# Tuning an antibody Fv against a regulator of ribonuclease activity B domain

The target was a regulator of ribonuclease activity B domain-containing protein.

Target sequence: MAVLDVLIATAVSDTDLLRKLDAQGDRFSVPRDVEFLLKSPSADKATVVADFINDHQYGVAIAQGSEDSPSVLVVVNMAIEQHAIQSVSGFMACVCELFGLDYDGWGCVVQAART

Starting Fv, with VH and VL each numbered sequentially: VH: EVQLVESGGGLVQPGGSLRLSCAASGFFVRSSYINWVRQAPGKGLEWVGEIQDRANDGTTHYAESVKGRFTISRDDSKNSLYLQMNSLKTEDTAVYYCARFFLWVSVEDGAGYGLDPWGQGTTVTVSS VL: DIVMTQTPLSLSVTPGQPASISCKSSQSFSHSNAEIYFNWVLQKPGQSPQRLIYEVSKRDSGVPDRFSGSGSGTDFTLKISRVEAEDVGVYYCMQNLGFPTFGQGTKLEIK

In silico complex, binder last:
Amino acid sequence: MAVLDVLIATAVSDTDLLRKLDAQGDRFSVPRDVEFLLKSPSADKATVVADFINDHQYGVAIAQGSEDSPSVLVVVNMAIEQHAIQSVSGFMACVCELFGLDYDGWGCVVQAART
Amino acid sequence: EVQLVESGGGLVQPGGSLRLSCAASGFFVRSSYINWVRQAPGKGLEWVGEIQDRANDGTTHYAESVKGRFTISRDDSKNSLYLQMNSLKTEDTAVYYCARFFLWVSVEDGAGYGLDPWGQGTTVTVSS
Amino acid sequence: DIVMTQTPLSLSVTPGQPASISCKSSQSFSHSNAEIYFNWVLQKPGQSPQRLIYEVSKRDSGVPDRFSGSGSGTDFTLKISRVEAEDVGVYYCMQNLGFPTFGQGTKLEIK
Repeated sequence: MAVLDVLIATAVSDTDLLRKLDAQGDRFSVPRDVEFLLKSPSADKATVVADFINDHQYGVAIAQGSEDSPSVLVVVNMAIEQHAIQSVSGFMACVCELFGLDYDGWGCVVQAART
Repeated sequence: EVQLVESGGGLVQPGGSLRLSCAASGFFVRSSYINWVRQAPGKGLEWVGEIQDRANDGTTHYAESVKGRFTISRDDSKNSLYLQMNSLKTEDTAVYYCARFFLWVSVEDGAGYGLDPWGQGTTVTVSS
Repeated sequence: DIVMTQTPLSLSVTPGQPASISCKSSQSFSHSNAEIYFNWVLQKPGQSPQRLIYEVSKRDSGVPDRFSGSGSGTDFTLKISRVEAEDVGVYYCMQNLGFPTFGQGTKLEIK
């Protein structure tokens, strides 16, 4: 798959998630922990990528999973306005392409207005 | 793979105390709402309480039947949360589950809401 | 608290026949984004609960297409078009508009 196709698919997926969050009344400006999942072909690659992310403070990263299904879980405390979340999500997709991982996307808890 | 594992159940006398643990893997507990749900023998599911994510300062809420007796806490360094149960009554006898409430959307699988995953449960018996 | 009322509480079905479970909520899911707060949960014998249907009608990963959910407002239905032996267990509706509450459960058995 060409790198451009991956990045376009990522941006479409991010927009779709933002639309779902908006429909739930999410206040995008409220910082929350956002979790990003990077699936790895090996535990060694997961460790290298986790260390890279931690060393440069792109987020808090943990290499995890079994030998058959290694991954990197990255947490970033951030607001999710479109520019912010798409830039960070796109970075995770790029890191995955550069290191040979598969980017699985992100999730968080809805931050709706209080009643 | 996201997973929750409960532990710490056992036999206790009425009026006693017990602390349950819930250990998470595949996600950070501070980033989710985690709920305790219990099931008395032969009965249905009953919500016990919640601990909210870090964005909401780990705010806790409890069912009326346990308010004032049960306390939920979280240890982010161990990726775990706890249910401290005090002044236990025979009606607190149940299997206790922890379950995650989290909005996750992956490129491959689409969106999922509600309580998922659930742990395997840990049994608490309160008997004189 | 929002009360969820299931009917029937017990259901005995010949394999291959349909089954239908109703859930009524004491509070309406009247606005369009309220649907994310309605789930069906299945507890198979000897197992912990697991999510079956989310957003009223969407099947969770690995759930066969013989399961379908529908409803709006206060009235929700879970249908199984052809019951199989692996479908035995207790089915709960669940809401999270407020703090989570569950229906009483419907025990599905094979005749």

All structures and outcomes here were computed, and none was tested experimentally.

## Round 1: VH F28V, VH W104L and VL Y37H

Against the starting baseline, this variant was predicted to bind more weakly. VH F28 had rested on target I62 and V75, VH W104 on target E35 and G107, and VL Y37 had grazed target Q24. The variant could not be placed reliably and was dropped. Shrinking the VH aromatics may have removed useful packing.

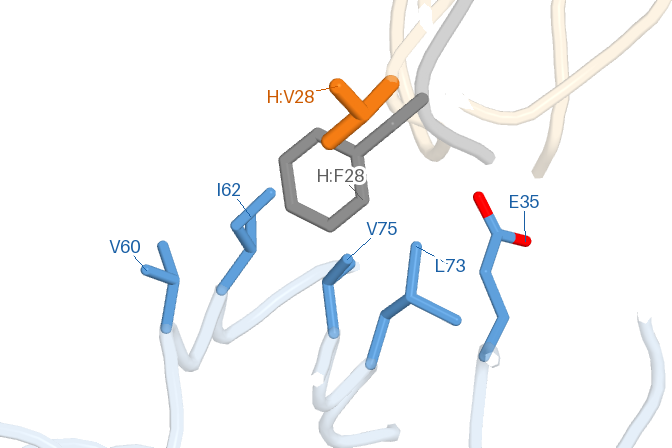
VH F28V, old side chain gray and new orange, with target E35, I62 and V75 in blue. In every panel, a dashed line is a polar contact in that particular model; the description keeps to bonds found in a majority of the models.

## Round 2: VH V105L, V107P and Y113E

The predicted binding call was no change, so the baseline stayed. VH L105 reached target L21 as well as L17. Proline, lacking an amide hydrogen, cost VH 107 its backbone hydrogen bond to target D104 but lay against S13 and L17, perhaps compensating. VH 113 made no lasting contact either way.

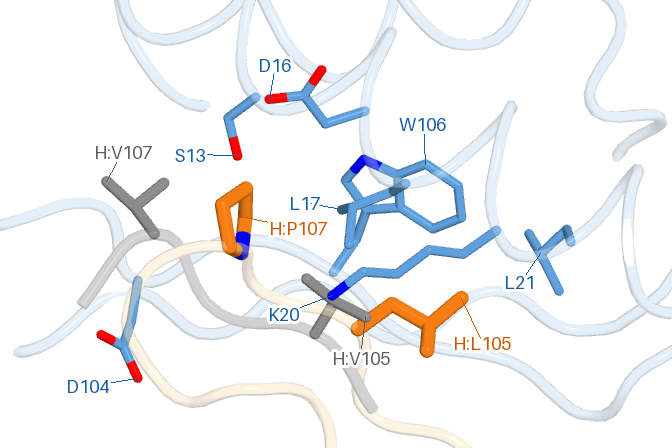
VH V105L and V107P with target S13, L17, L21 and D104.

## Round 3: VL N33G

The computed binding outcome was a gain, giving a new baseline. The asparagine had touched target A23 and Q24 and hydrogen-bonded to the A23 backbone. Glycine instead bonded to Q24 through its own backbone, so its flexibility may have helped the loop fit this helix.

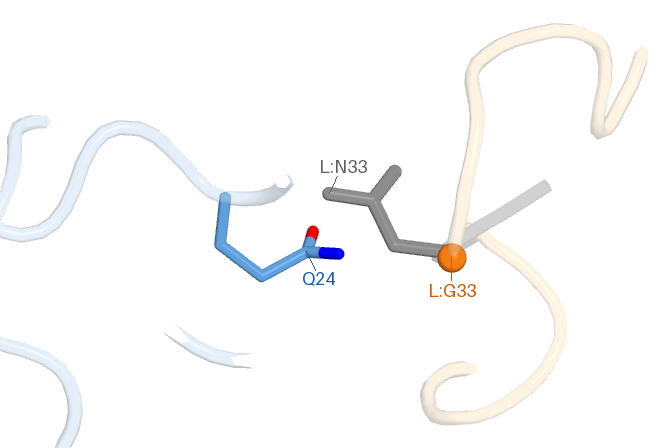
VL N33G by target Q24, with the old binder overlaid on the new pose.

## Round 4: VH L103E

Predicted affinity fell, and leucine stayed. It had nestled against target L17 and L21 while pairing backbones with C108. Glutamate paired with target V110 instead, the pose shifted, and VH R100 lost its salt bridge to target E35. A charge probably suited this hydrophobic patch poorly.

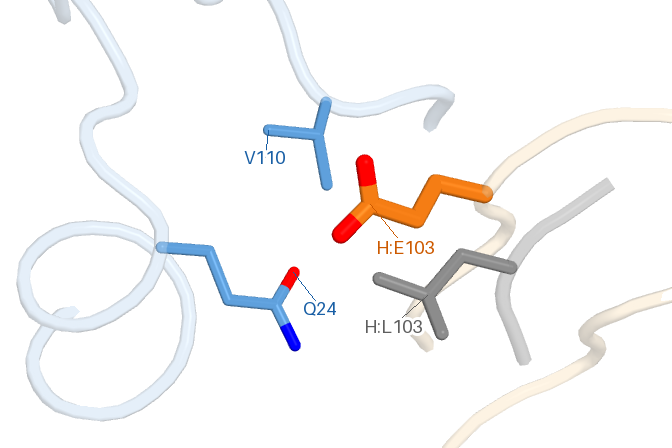
VH L103E by target Q24 and V110, with the old binder overlaid on the new pose.

## Round 5: VH R54M, F101D and F102T

This variant was predicted to bind far more weakly than the baseline and was discarded. VH R54 had formed a salt bridge with target D33, VH F102 had covered target E35 and G107 through V109, and VH F101 was peripheral. No dependable complex emerged. Losing both the charge pair and the aromatic surface was a plausible cause.

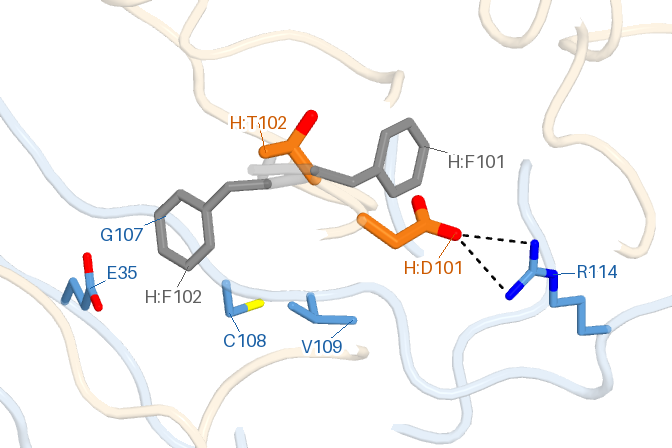
VH F102T and F101D with target E35, G107, C108 and V109.

## Round 6: VH Y33T, VH S106Y and VL E55I

The modelled binding call was a loss, leaving the baseline intact. VH T33 only skimmed target V109, where tyrosine had sat firmly. VH 106 traded a hydrogen bond to target D104 for contact with L37, and VL 55 lost its salt bridge to target K20. Any of these could have contributed.

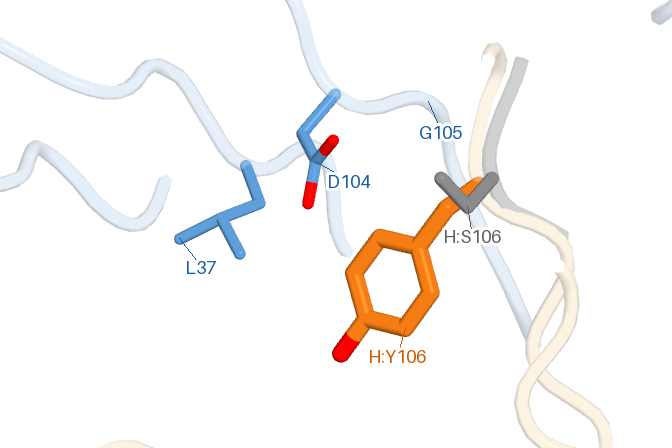
VH S106Y with target L37, D104 and G105.

## Round 7: VH D53H

Compared with the baseline, the predicted outcome was a large loss, so aspartate stayed. It had hydrogen-bonded to target Q111, whereas the histidine variant found no convincing placement. This spot may require a small, negatively charged hydrogen-bond acceptor.

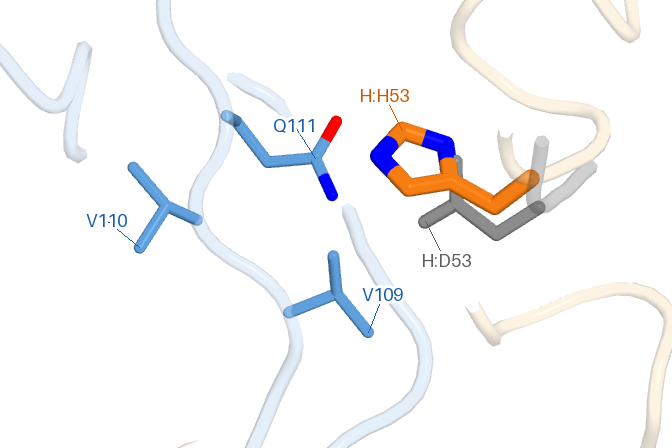
VH D53H with target V109, V110 and Q111.

## Round 8: VH V107I

Expected affinity stayed level, and valine was retained. Isoleucine preserved the backbone hydrogen bond with target D104 and added packing against T10, Y103 and D104. The extra contact brought no evident benefit.

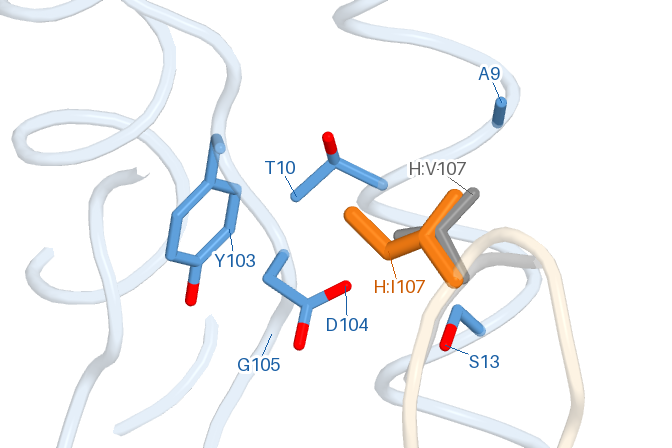
VH V107I with target T10, Y103 and D104.

## Round 9: VH V105N

This variant was predicted to bind more tightly and became the baseline. Asparagine kept valine's contact with target L17 and its backbone pairing with W106, while adding hydrogen bonds to target S13. Satisfying that polar neighbor probably outweighed the bonds lost between VH S31 and target D33 and between VH V107 and target D104.

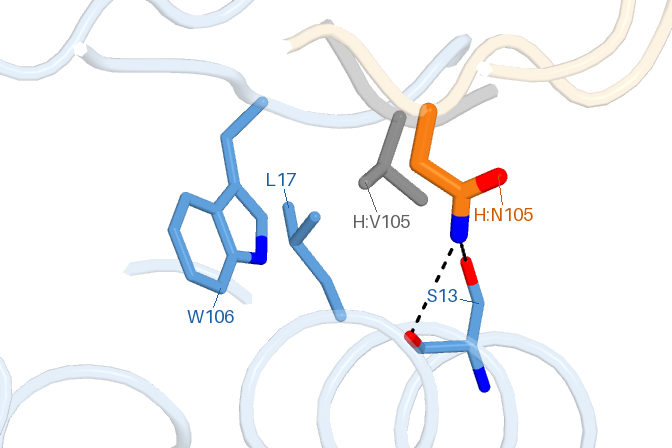
VH V105N with target S13, L17 and W106.

## Round 10: VH N56Q, S106F and Y113A

The computed binding call was no change, and nothing was carried forward. VH Q56 maintained the hydrogen bond to target Q111. VH F106 lay across target D104 and G105 in place of serine's bond to D104, and VH A113 gave up tyrosine's hold on target V110. These positions appeared tolerant.

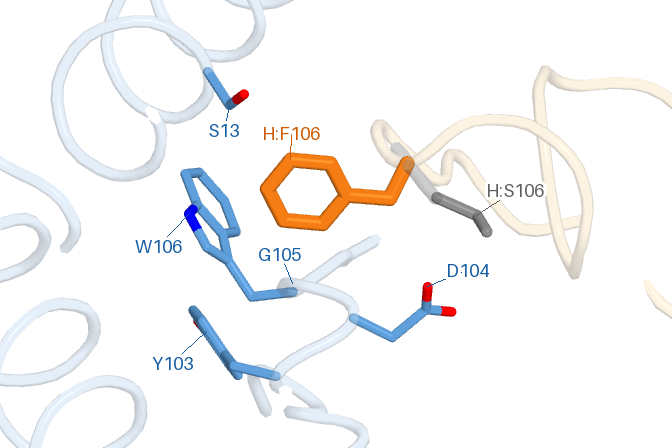
VH S106F with target D104 and G105.

## Round 11: VH F28L, F101L and E108K

The predicted outcome was a gain, and all three substitutions joined the baseline. VH 108 switched salt-bridge partners from target K39 to D102, and VH W104 gained a hydrogen bond to target D104. VH L28 kept its backbone bond to target E35 and contact with V75 but left I62 and L73. VH 101 remained marginal. Lysine may have suited the acidic strand, although its effect was not isolated.

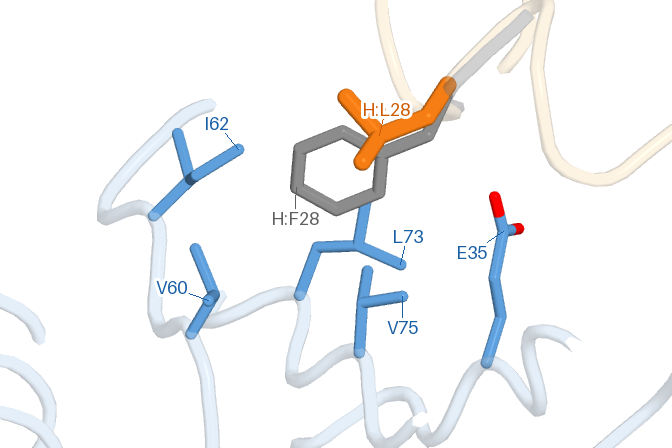
VH F28L with target E35, I62, L73 and V75.

## Round 12: VL I36L

Modelled affinity held steady, so isoleucine stayed. It had leaned on target Q24, while leucine leaned on K20, a helical turn away, in an apparently even trade.

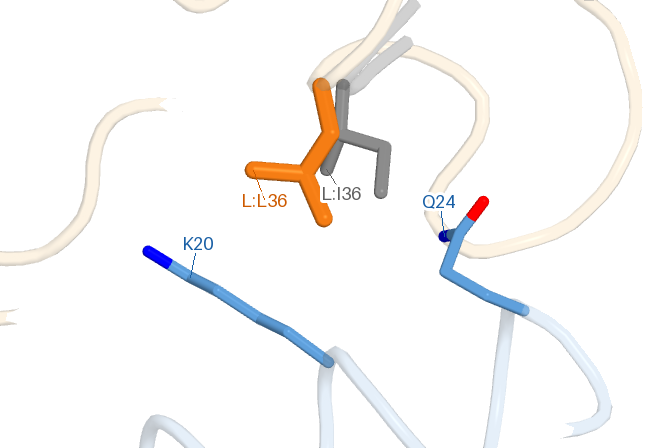
VL I36L with target K20 and Q24.

## Round 13: VH Y33I, VL H31E and VL A34L

Variant and baseline were predicted to bind about equally, and the baseline stood. VH I33 covered target V109 as tyrosine had, suggesting that the ring was dispensable. Both VL positions lost only glancing contact with target Q24.

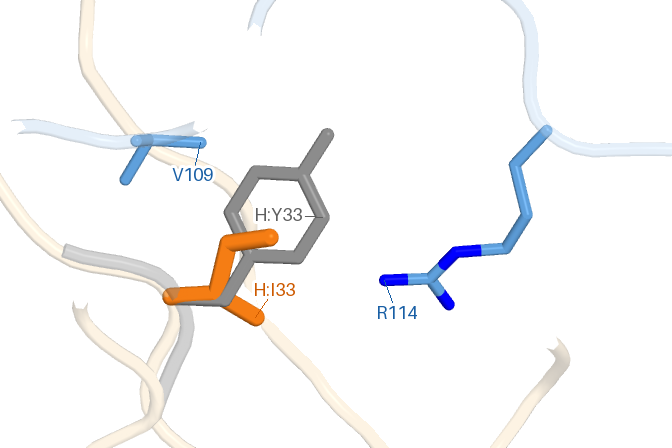
VH Y33I with target V109 and R114.

## Round 14: VH L28F, VH N56S and VL S32A

The predicted binding call was no change, and the variant was set aside. VH F28 regained target I62 and L73, VH S56 lost the hydrogen bond to target Q111, and VL A32 made a backbone bond to target Q24. Unless these effects cancelled, leucine and phenylalanine served similarly at VH 28.

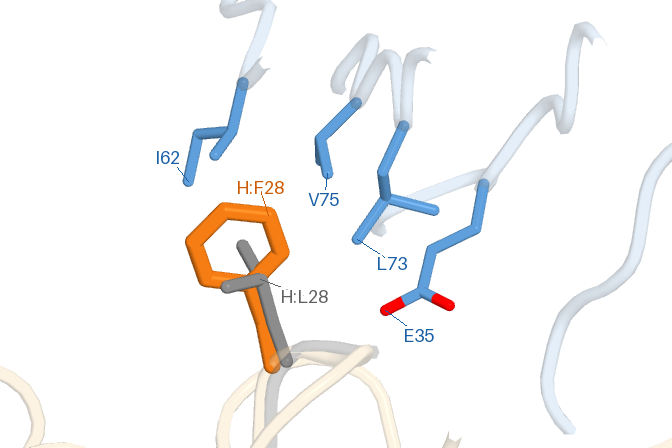
VH L28F with target I62, L73 and V75.

## Round 15: VH Y33I, VH Q52E and VL E35L

The computed outcome against the baseline was a gain, and all three were kept. VL E35 had lacked a stable contact, but leucine settled against target K20 and Q24, with a backbone hydrogen bond to Q24. Neighboring VL A34 also engaged the helix, while VL G33 and I36 lost their Q24 contacts and VL E55 its salt bridge to K20.

VH I33 still met target V109, and VH E52 lost a faint contact with target R114. Since VH Y33I had already appeared in a neutral variant, VL L35 was the likeliest contributor, though it was never tested alone.

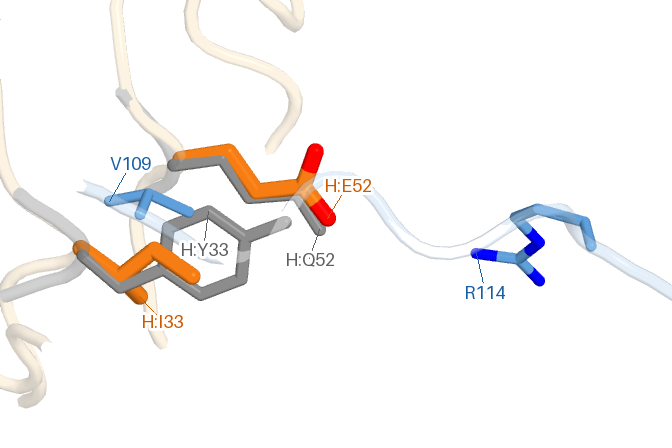
VH Y33I and Q52E with target V109 and R114.

## Round 16: VH I33S, VH V107I and VL G33N

Predicted affinity dropped, and the baseline was kept. VH S33 scarcely reached target V109. VL N33 contacted target A23, but VL A34 came off the helix and VL L35 lost target K20. VH I107 broadened its contacts and had been neutral alone, which pointed toward the other two substitutions.

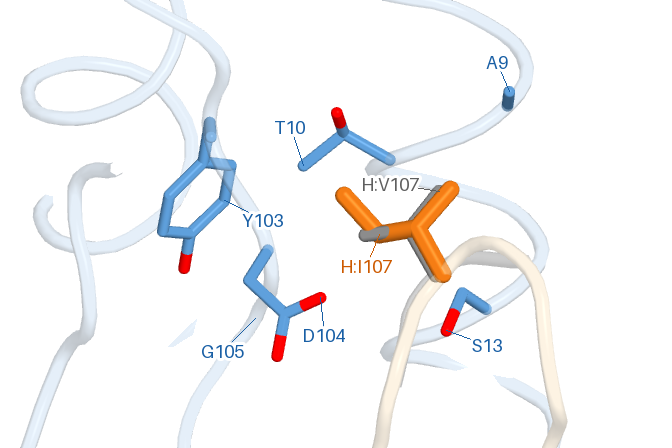
VH V107I with target A9, T10, Y103, D104 and G105.

## The final design

The best design came from round 15 and was predicted to bind far better than the start. It carried VH F28L, Y33I, Q52E, F101L, V105N and E108K, plus VL N33G and E35L.

Final sequence: VH: EVQLVESGGGLVQPGGSLRLSCAASGFLVRSSIINWVRQAPGKGLEWVGEIEDRANDGTTHYAESVKGRFTISRDDSKNSLYLQMNSLKTEDTAVYYCARLFLWNSVKDGAGYGLDPWGQGTTVTVSS VL: DIVMTQTPLSLSVTPGQPASISCKSSQSFSHSGALIYFNWVLQKPGQSPQRLIYEVSKRDSGVPDRFSGSGSGTDFTLKISRVEAEDVGVYYCMQNLGFPTFGQGTKLEIK

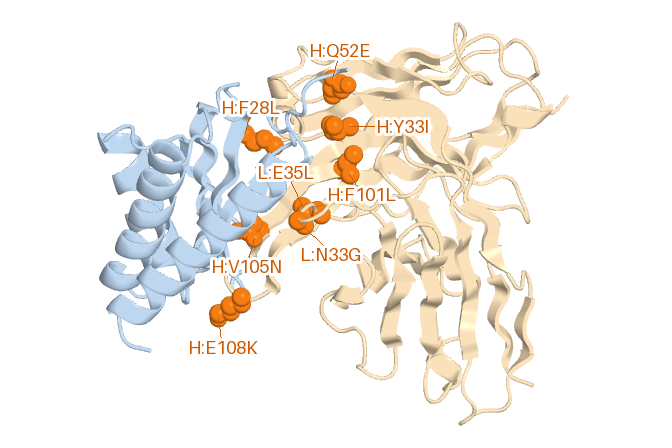
The final complex, target pale blue and binder pale orange, with substituted side chains as orange spheres.

## What this target wants

The predictions favored a VH CDR3 that paired backbones with target D104, W106 and C108 and laid aromatic VH F102 and W104 across the strands. They favored hydrophobic VH L103 against target L17 and L21, polar VH N105 beside target S13, and possibly a positive VH 108 near target D102.

Around that core, VH R30, R54 and R100 matched acidic target D33 and E35, and VH D53 bonded to target Q111. Sizeable hydrophobic side chains seemed to suit VH 28 and 33. Against the target helix at K20 and Q24, the predictions favored glycine at VL 33 and probably leucine at VL 35.

The clearest things to avoid were glutamate at VH 103 and histidine at VH 53. Shrinking the CDR3 aromatics at VH 102 or 104, removing VH R54, or making VH 33 small and polar also accompanied predicted losses, though each was tried only alongside other substitutions.